# A nanobody against an integrase DNA-binding domain

A proline stands out in the C-terminal tail of this target, an integrase DNA-binding domain-containing protein from Enterobacteriaceae. Its ring offers a nonpolar surface, and the backbone around it offers carbonyl oxygens. Next to the tail, a helix displays a glutamate beside a small hydrophobic patch.

Target sequence: MGPTTKGPKTEGPKMAKIAKKLTDTEIKSTKPADKEINLFDGDGLILRIAPLSKRGKKNWYFRYAVPVTKKRTKVSLGTYPHLTLARARALRDEYLSLLANGIDPDLLPVD

Starting nanobody: QVQLQESGGGLVQAGGSLRLSCAASGQTSSIEYMGWFRQAPGKEREFVALIQWRRGNTYYADSVQGRFTISRDNAETTVYLQMNSLKPEDTAVYYCAAIVRDSRRGGRLYFYWGQGTQVTVSS

The predicted pose of the binder on its target:
């Protein structure tokens, strides 16, 4: 059973307003497939699992709108499990603070 | 926990120069960046320049790149903005900012703001 980008099977339409957080168990148990898989932690944090053809590498991304241009973009945060779920969340929260104050996170060095 | 005091604003003709200063006091050892934002009447506050406190790396908005220079004095915990080739569209209240990481909350950045100093560029 391949992973899905949607919430749990029991989620209804009302549940779409409640953010589902990733767990390490979910991340570890999600097997690569023939296409890219995206797992979402909310607030722009995404774990991308590459296809089997790319050996299923797991990379963290933060997706956001650039403050001035409003162009949607994403920045790489690092690889799982070297960058843990907890550390990815902390970095996402730093970037959210920058965005709240009109600063493009890509302007400042990661790490 | 960090207090910021700006100075150096004023009225200047287009093409002229001004130098802004901002002194930080209080718990300054936690400052990661200092810099400048500005807000023109009827507009949102916008980023102008930042300097990374420990390493000295500088970052600028596209609109001021090449005209403005941010610098620092670590001993005085003071940041400067040298503004050259000023244009009427640079007219705004300029706010000093200090960006601090909250070690107790991990991953959150706190912004401290000065009161602002008016810069007016006349044509």

Everything said here about structure and binding comes from computed predictions, with nothing measured. Numbering runs sequentially along each chain, not by an antibody scheme.

At the start, the nanobody's Y33, L50, Y59 and F47 cover the target's L107–P109 stretch. CDR3 lies along the helix, where its R101 forms a salt bridge with target E94 and its L109 and F111 pack against the surface running from there to target I103. Each trial mutates the best nanobody so far, the parent sequence, and is compared with it.

## Trial 1: I99Y, R101W and R108I

The CDR3 mutations I99Y, R101W and R108I sharply reduce predicted binding. No reliable pose emerges. In the parent, I99 grazes target I103, R108 grazes target E94 and S97, and R101 pairs with E94. Removing positive charge near that glutamate is a plausible cost, though the mutations cannot be separated.

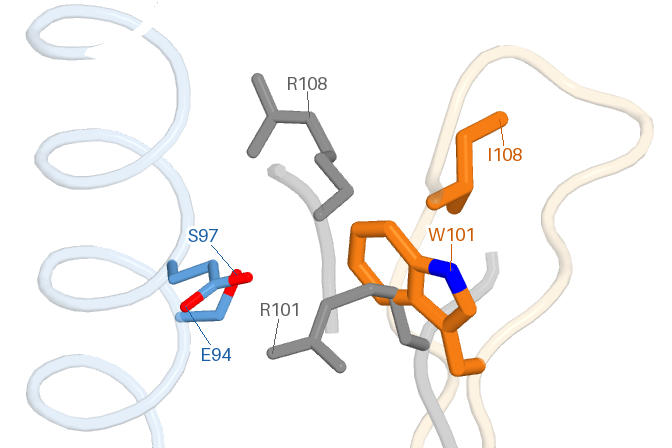
R108I and R101W overlaid on the parent's pose near target E94 and S97, with old side chains gray, new ones orange and target residues blue. Each close-up shows one of several predicted models, with close polar atoms joined by dashes; only those that persist from model to model count as bonds in the text.

## Trial 2: Y33F, Q52N and Y59R

With Y33F in CDR1 and Q52N and Y59R in CDR2, predicted binding is improved, and this becomes the parent sequence. The pose shifts. F33 extends its packing from target L108 to P109. N52 packs on P109 and hydrogen-bonds to its backbone, where Q52 had no stable contact. R59 keeps the tyrosine's packing on target L107 and P109 and adds hydrogen bonds to the backbone of D106 and L108.

The nanobody's N57 also bonds to the P109 backbone, its L50 meets the proline, and its E44 forms a salt bridge with target K70. Satisfying the tail's backbone probably helps, but the credit belongs to the whole set.

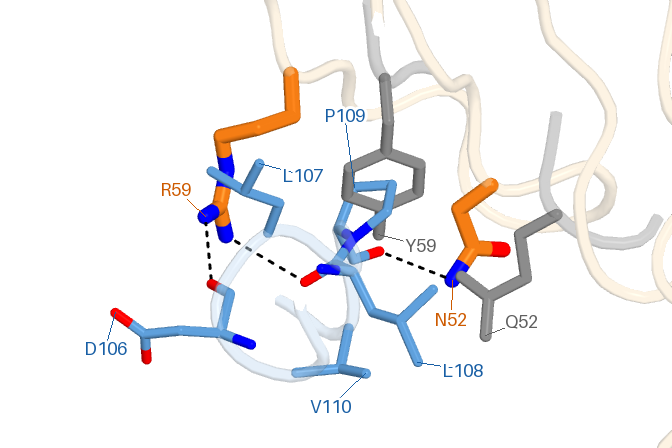
Y59R and Q52N beside target residues D106 to V110.

## Trial 3: F111W

F111W, in CDR3, makes predicted affinity much lower. The phenylalanine packs on target S97, L98, N101 and I103; tryptophan hydrogen-bonds to S97 but gives up I103. The pose moves, breaking the E44 salt bridge, F47's contact with target L107 and R59's bond to target D106. The larger ring seems to fit only by displacing the nanobody.

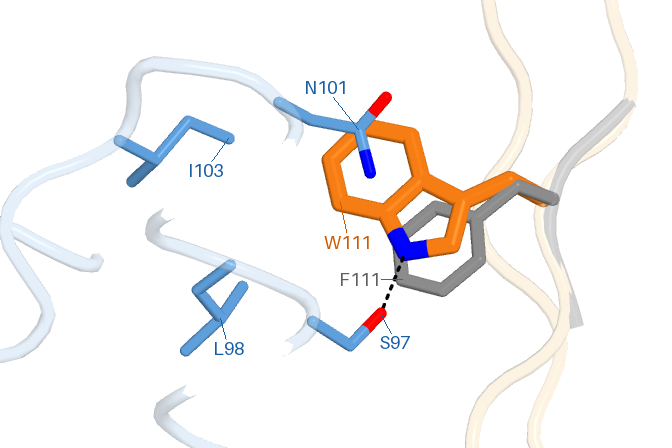
F111W with target S97, L98, N101 and I103, the old binder overlaid on the new pose.

## Trial 4: R59I, I99V and L109M

Predicted affinity falls steeply with R59I in CDR2 and I99V and L109M in CDR3. The complex cannot be placed with confidence. Isoleucine cannot make R59's side-chain hydrogen bonds to the tail, but even the conservative mutations may contribute, since I99 rests on target I103 and L109 on target E94 and L98.

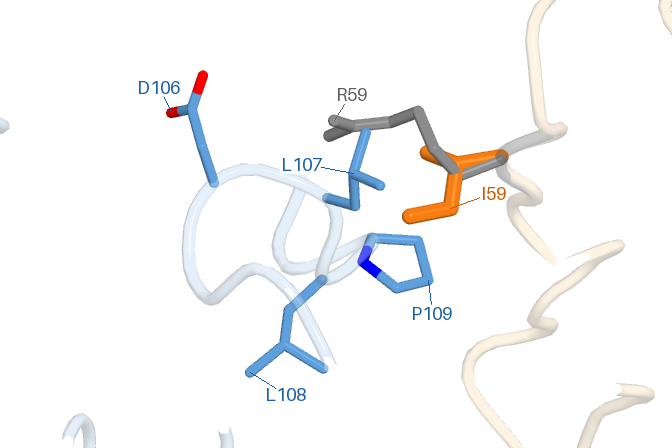
R59I overlaid on the parent's pose, beside target D106 to P109.

## Trial 5: N52D, R59V and R101L

Combining N52D, R59V and R101L greatly reduces predicted binding. There is no dependable pose to inspect. Aspartate and valine lack the donors that N52 and R59 offer the target backbone, and leucine cannot pair with target E94, so polar anchors are presumably lost on both tail and helix.

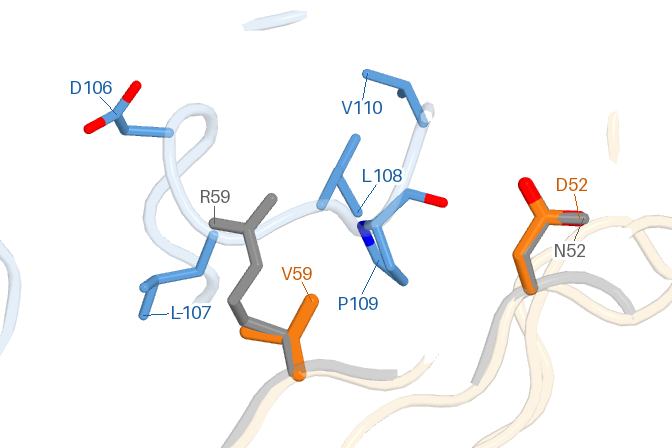
R59V and N52D overlaid on the parent's pose, along target D106 to V110.

## Trial 6: I99V, L109T and F111L

For the CDR3 set I99V, L109T and F111L, predicted affinity is far lower. The binding mode becomes uncertain. The original side chains together cover target L98 and I103, and trimming them all at once may leave too little nonpolar contact.

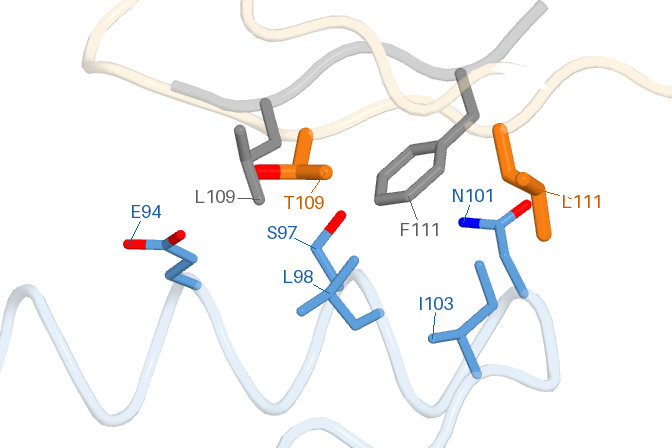
F111L and L109T near target E94, S97, L98, N101 and I103.

## Trial 7: R101Y

R101Y alone decreases predicted affinity. The salt bridge to target E94 disappears, and tyrosine finds no lasting contact. Framework W113 gains packing on target N101, apparently too little to compensate. This is direct support for the value of the charge pair.

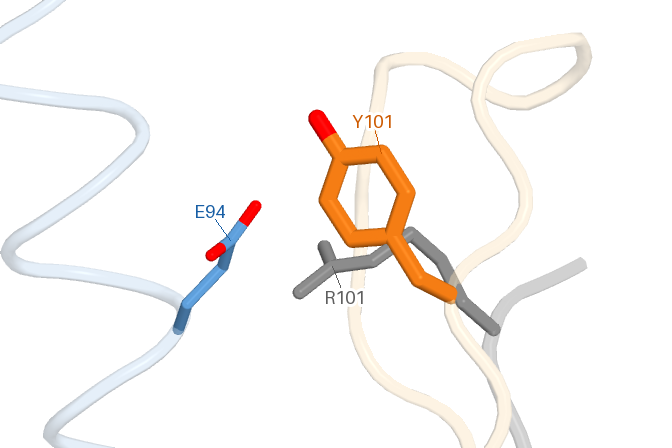
R101Y beside target E94.

## Trial 8: R105P

Predicted affinity increases with R105P, which is carried forward. Neither arginine nor proline at this CDR3 position touches the target consistently, so contacts do not explain the gain. Proline restricts the backbone and might steady the loop, but that is conjecture.

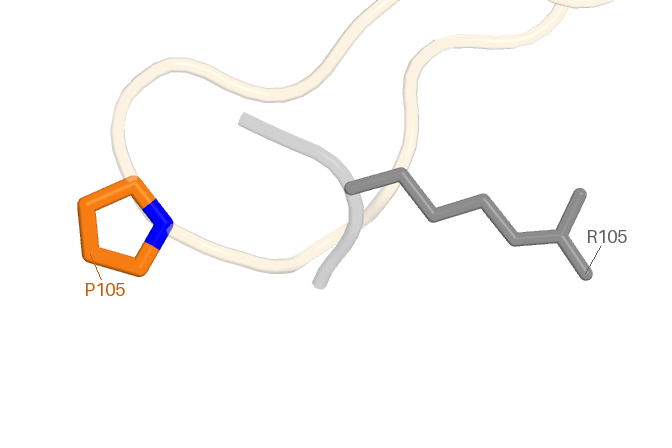
R105P, with the old binder overlaid on the new pose and no target residue close enough to draw.

## Trial 9: L109Y

L109Y, in CDR3, lowers predicted affinity. Leucine packs on target E94 and L98. Tyrosine keeps L98, reaches target L108 and has a backbone hydrogen bond to S97, but leaves E94. Nearby, I99 loses target I103 and F111 loses S97, suggesting that the ring unsettles its neighbors.

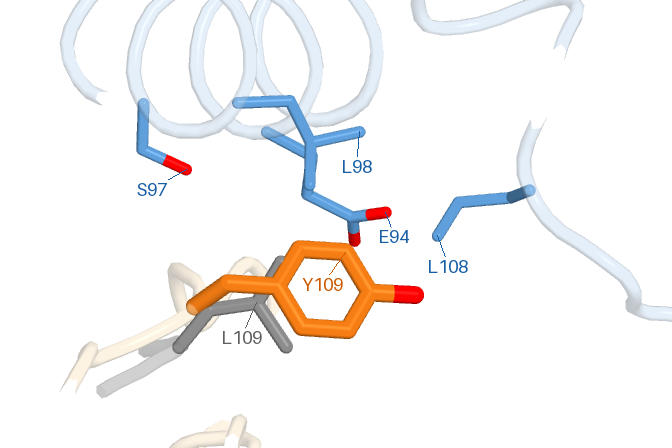
L109Y among target E94, S97, L98 and L108.

## Trial 10: F33V, L50V and I51H

F33V in CDR1, with L50V and I51H in CDR2, leaves predicted binding much reduced. F33 and L50 both pack on target P109, whereas the valines only brush L108 and L107; H51 loses the isoleucine's marginal contact with P109. The pose shifts, N52 and N57 lose their bonds to the proline's backbone, and R55 leaves target D111. Nonpolar bulk here probably holds the tail in place for hydrogen bonding.

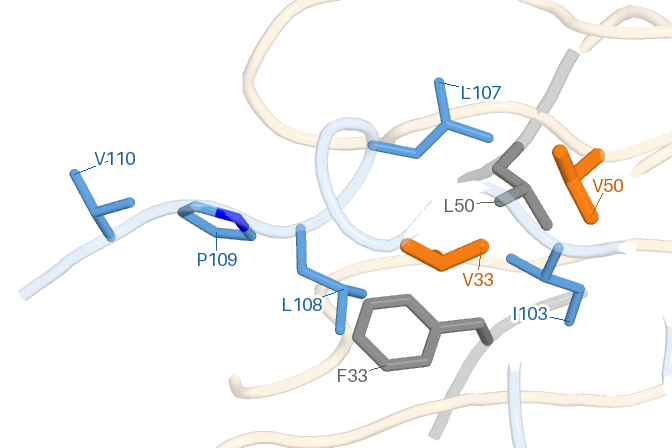
L50V and F33V with target I103 and L107 to V110.

## Trial 11: R59M

A large drop in predicted affinity follows R59M. Methionine still packs on target L107 but cannot hydrogen-bond to the D106 and L108 backbone as arginine does. The pose changes, and F47, L50 and N52 lose contacts with the tail. A long side chain seems insufficient without the guanidinium group.

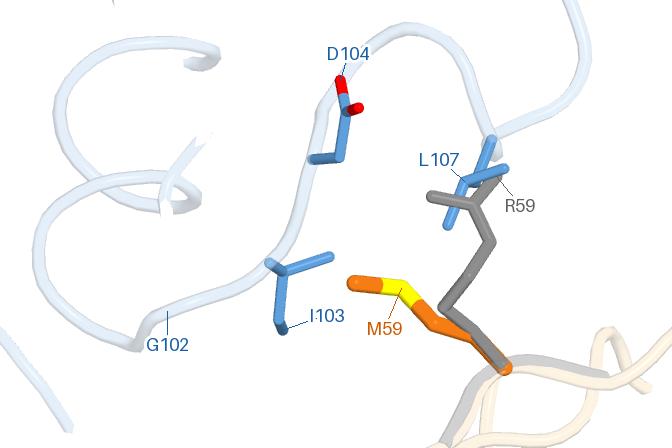
R59M near target G102, I103, D104 and L107, the old binder overlaid on the new pose.

## Trial 12: I99W

I99W strongly reduces predicted binding. Isoleucine at this CDR3 position packs on target I103, while the tryptophan variant has no credible pose. The likeliest reading is that the space cannot hold an indole ring.

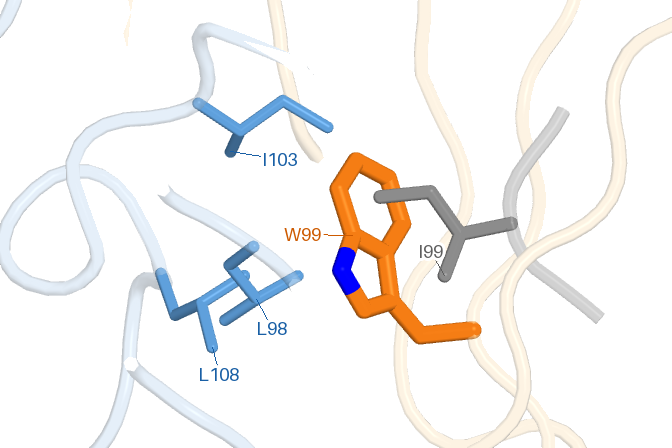
I99W near target L98, I103 and L108.

## Trial 13: R101P

With R101P, predicted affinity is much lower. As with tyrosine, the salt bridge to target E94 goes and nothing replaces it. I99 also loses target I103, and F111 loses target S97, so proline may distort CDR3 as well as removing the charge.

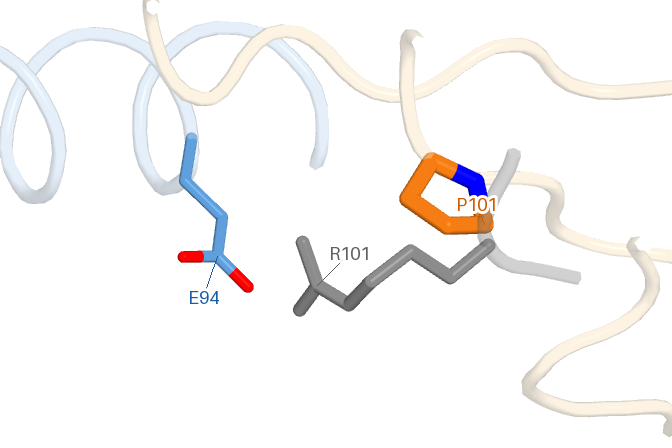
R101P beside target E94.

## Trial 14: F33Y, N52A and N57T

Together, F33Y, N52A and N57T cause a steep decrease in predicted affinity. Y33 packs on target L108 and P109 just as F33 does. A52 and T57 still touch P109, but the asparagines' hydrogen bonds to its backbone are gone, as is position 57's contact with target D111. I99 and F111 lose packing too. The missing amides are the leading suspects, though no mutation is isolated.

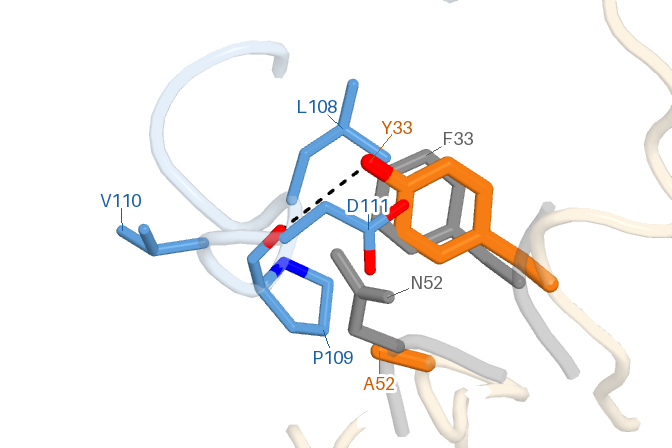
F33Y and N52A along target L108 to D111.

## Trial 15: I99E

Predicted binding is greatly reduced by I99E. No convincing pose remains. Glutamate would put a charge where isoleucine meets target I103, which is probably costly in such nonpolar surroundings. With the tryptophan result, this suggests that both size and polarity matter here.

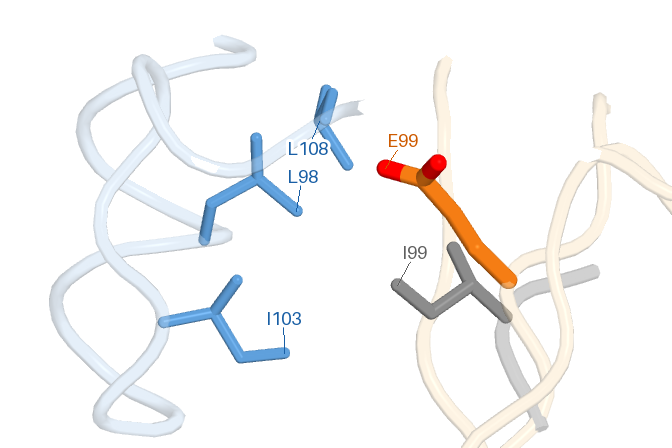
I99E near target L98, I103 and L108.

## Trial 16: R59I, L109N and F111T

R59I, L109N and F111T give a far lower predicted affinity. The complex has no well-defined arrangement. R59's bonds to the tail become impossible, and polar groups replace the hydrophobic side chains over target L98, so both parts of the interface may suffer.

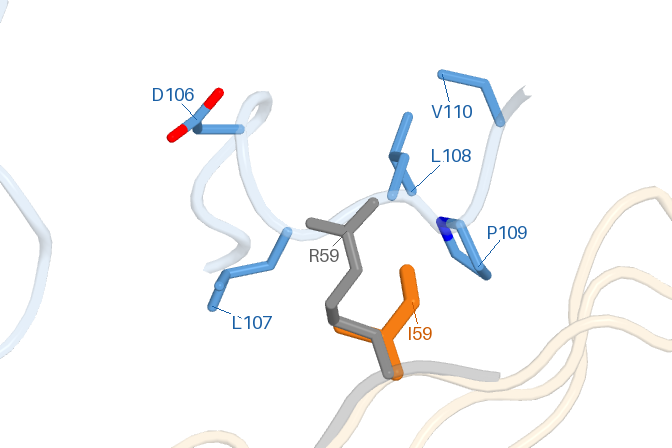
R59I overlaid on the parent's pose, beside target D106 to V110.

## Trial 17: N57W, R59Q and F111Y

On introducing N57W, R59Q and F111Y, predicted affinity decreases sharply. The pose is unresolved. Tryptophan replaces the small amide bonded to target P109, glutamine lacks arginine's reach toward the D106 backbone, and tyrosine adds a hydroxyl near target L98 and I103. Any of these could contribute.

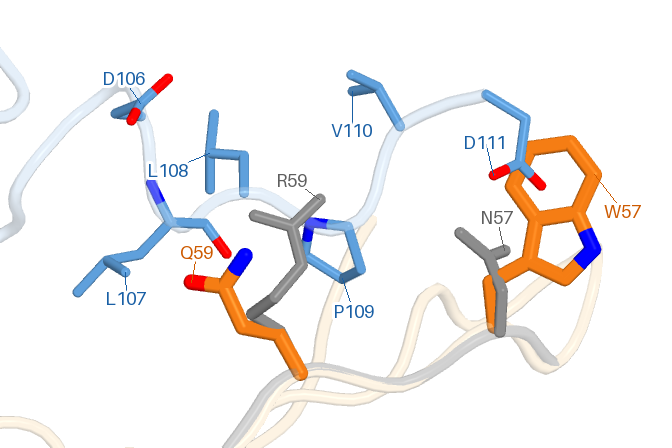
R59Q and N57W overlaid on the parent's pose, along target D106 to D111.

## Trial 18: N57K, R59Y and L109D

N57K, R59Y and L109D reduce predicted binding by a wide margin. No trustworthy pose is found. The tail-binding N57 and R59 are both replaced, although tyrosine at 59 was accommodated in the starting design. Aspartate at 109 looks especially awkward, bringing negative charge to where leucine packs on target E94 and L98.

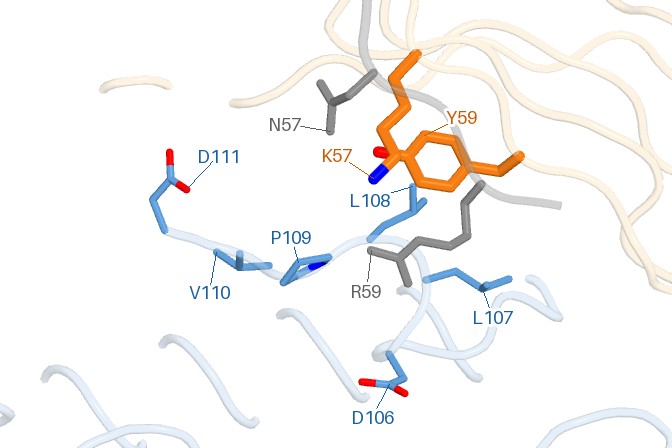
R59Y and N57K along target D106 to D111.

## Trial 19: F111V

F111V improves predicted binding and is kept. Valine retains target N101 and I103 while releasing S97 and L98. I99 now reaches L98, and W113 hydrogen-bonds to N101 and packs on I103; the E44 salt bridge with target K70 is lost. The smaller side chain appears to let its neighbors close in. Leucine and threonine were tried here only alongside other mutations, so they do not contradict this.

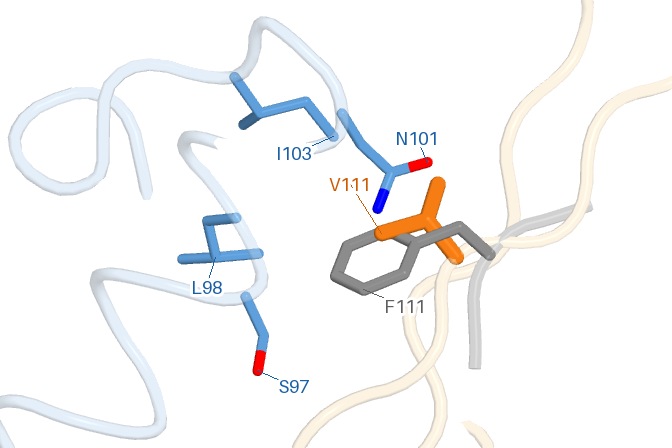
F111V with target S97, L98, N101 and I103.

## The resulting nanobody

The best design carries Y33F, Q52N, Y59R, R105P and F111V. Its predicted affinity is much higher than that of the starting nanobody, and the modelled interface is moderately confident.

Final sequence: QVQLQESGGGLVQAGGSLRLSCAASGQTSSIEFMGWFRQAPGKEREFVALINWRRGNTRYADSVQGRFTISRDNAETTVYLQMNSLKPEDTAVYYCAAIVRDSRPGGRLYVYWGQGTQVTVSS

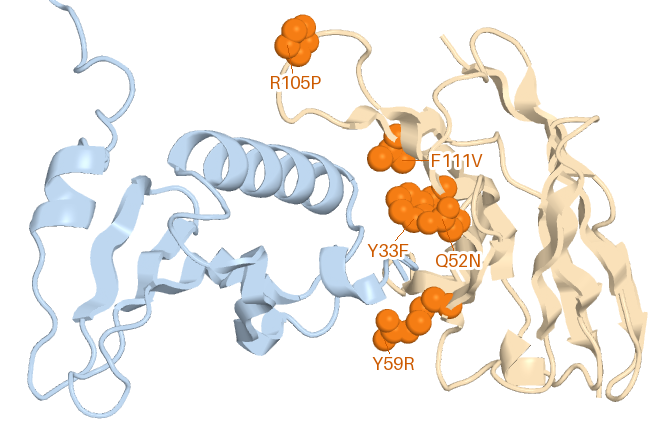
The whole final complex, target pale blue and binder pale orange, with side chains that differ from the start as orange spheres.

## What this target wants from a binder

Along the target's D106–D111 tail, the predictions favor hydrogen-bond donors backed by nonpolar packing. The nanobody's R59 bonds to the D106 backbone, N52 and N57 to that of P109, and R55 to that of D111, while F33 and L50 cover the proline and F47 meets L107. Arginine at 59 is supported by a single mutation; the preferences at 33, 50, 52 and 57 rest on combinations.

On the helix, they favor arginine at binder position 101, opposite target E94, and modest aliphatic side chains over target L98 and I103: isoleucine at 99, leucine at 109 and valine at 111, with W113 alongside. Proline is favored at binder position 105, away from the interface.

The predictions argue against tryptophan at 99 or 111, tyrosine at 109, a negative charge at 99, and giving up the arginine at 59 or 101.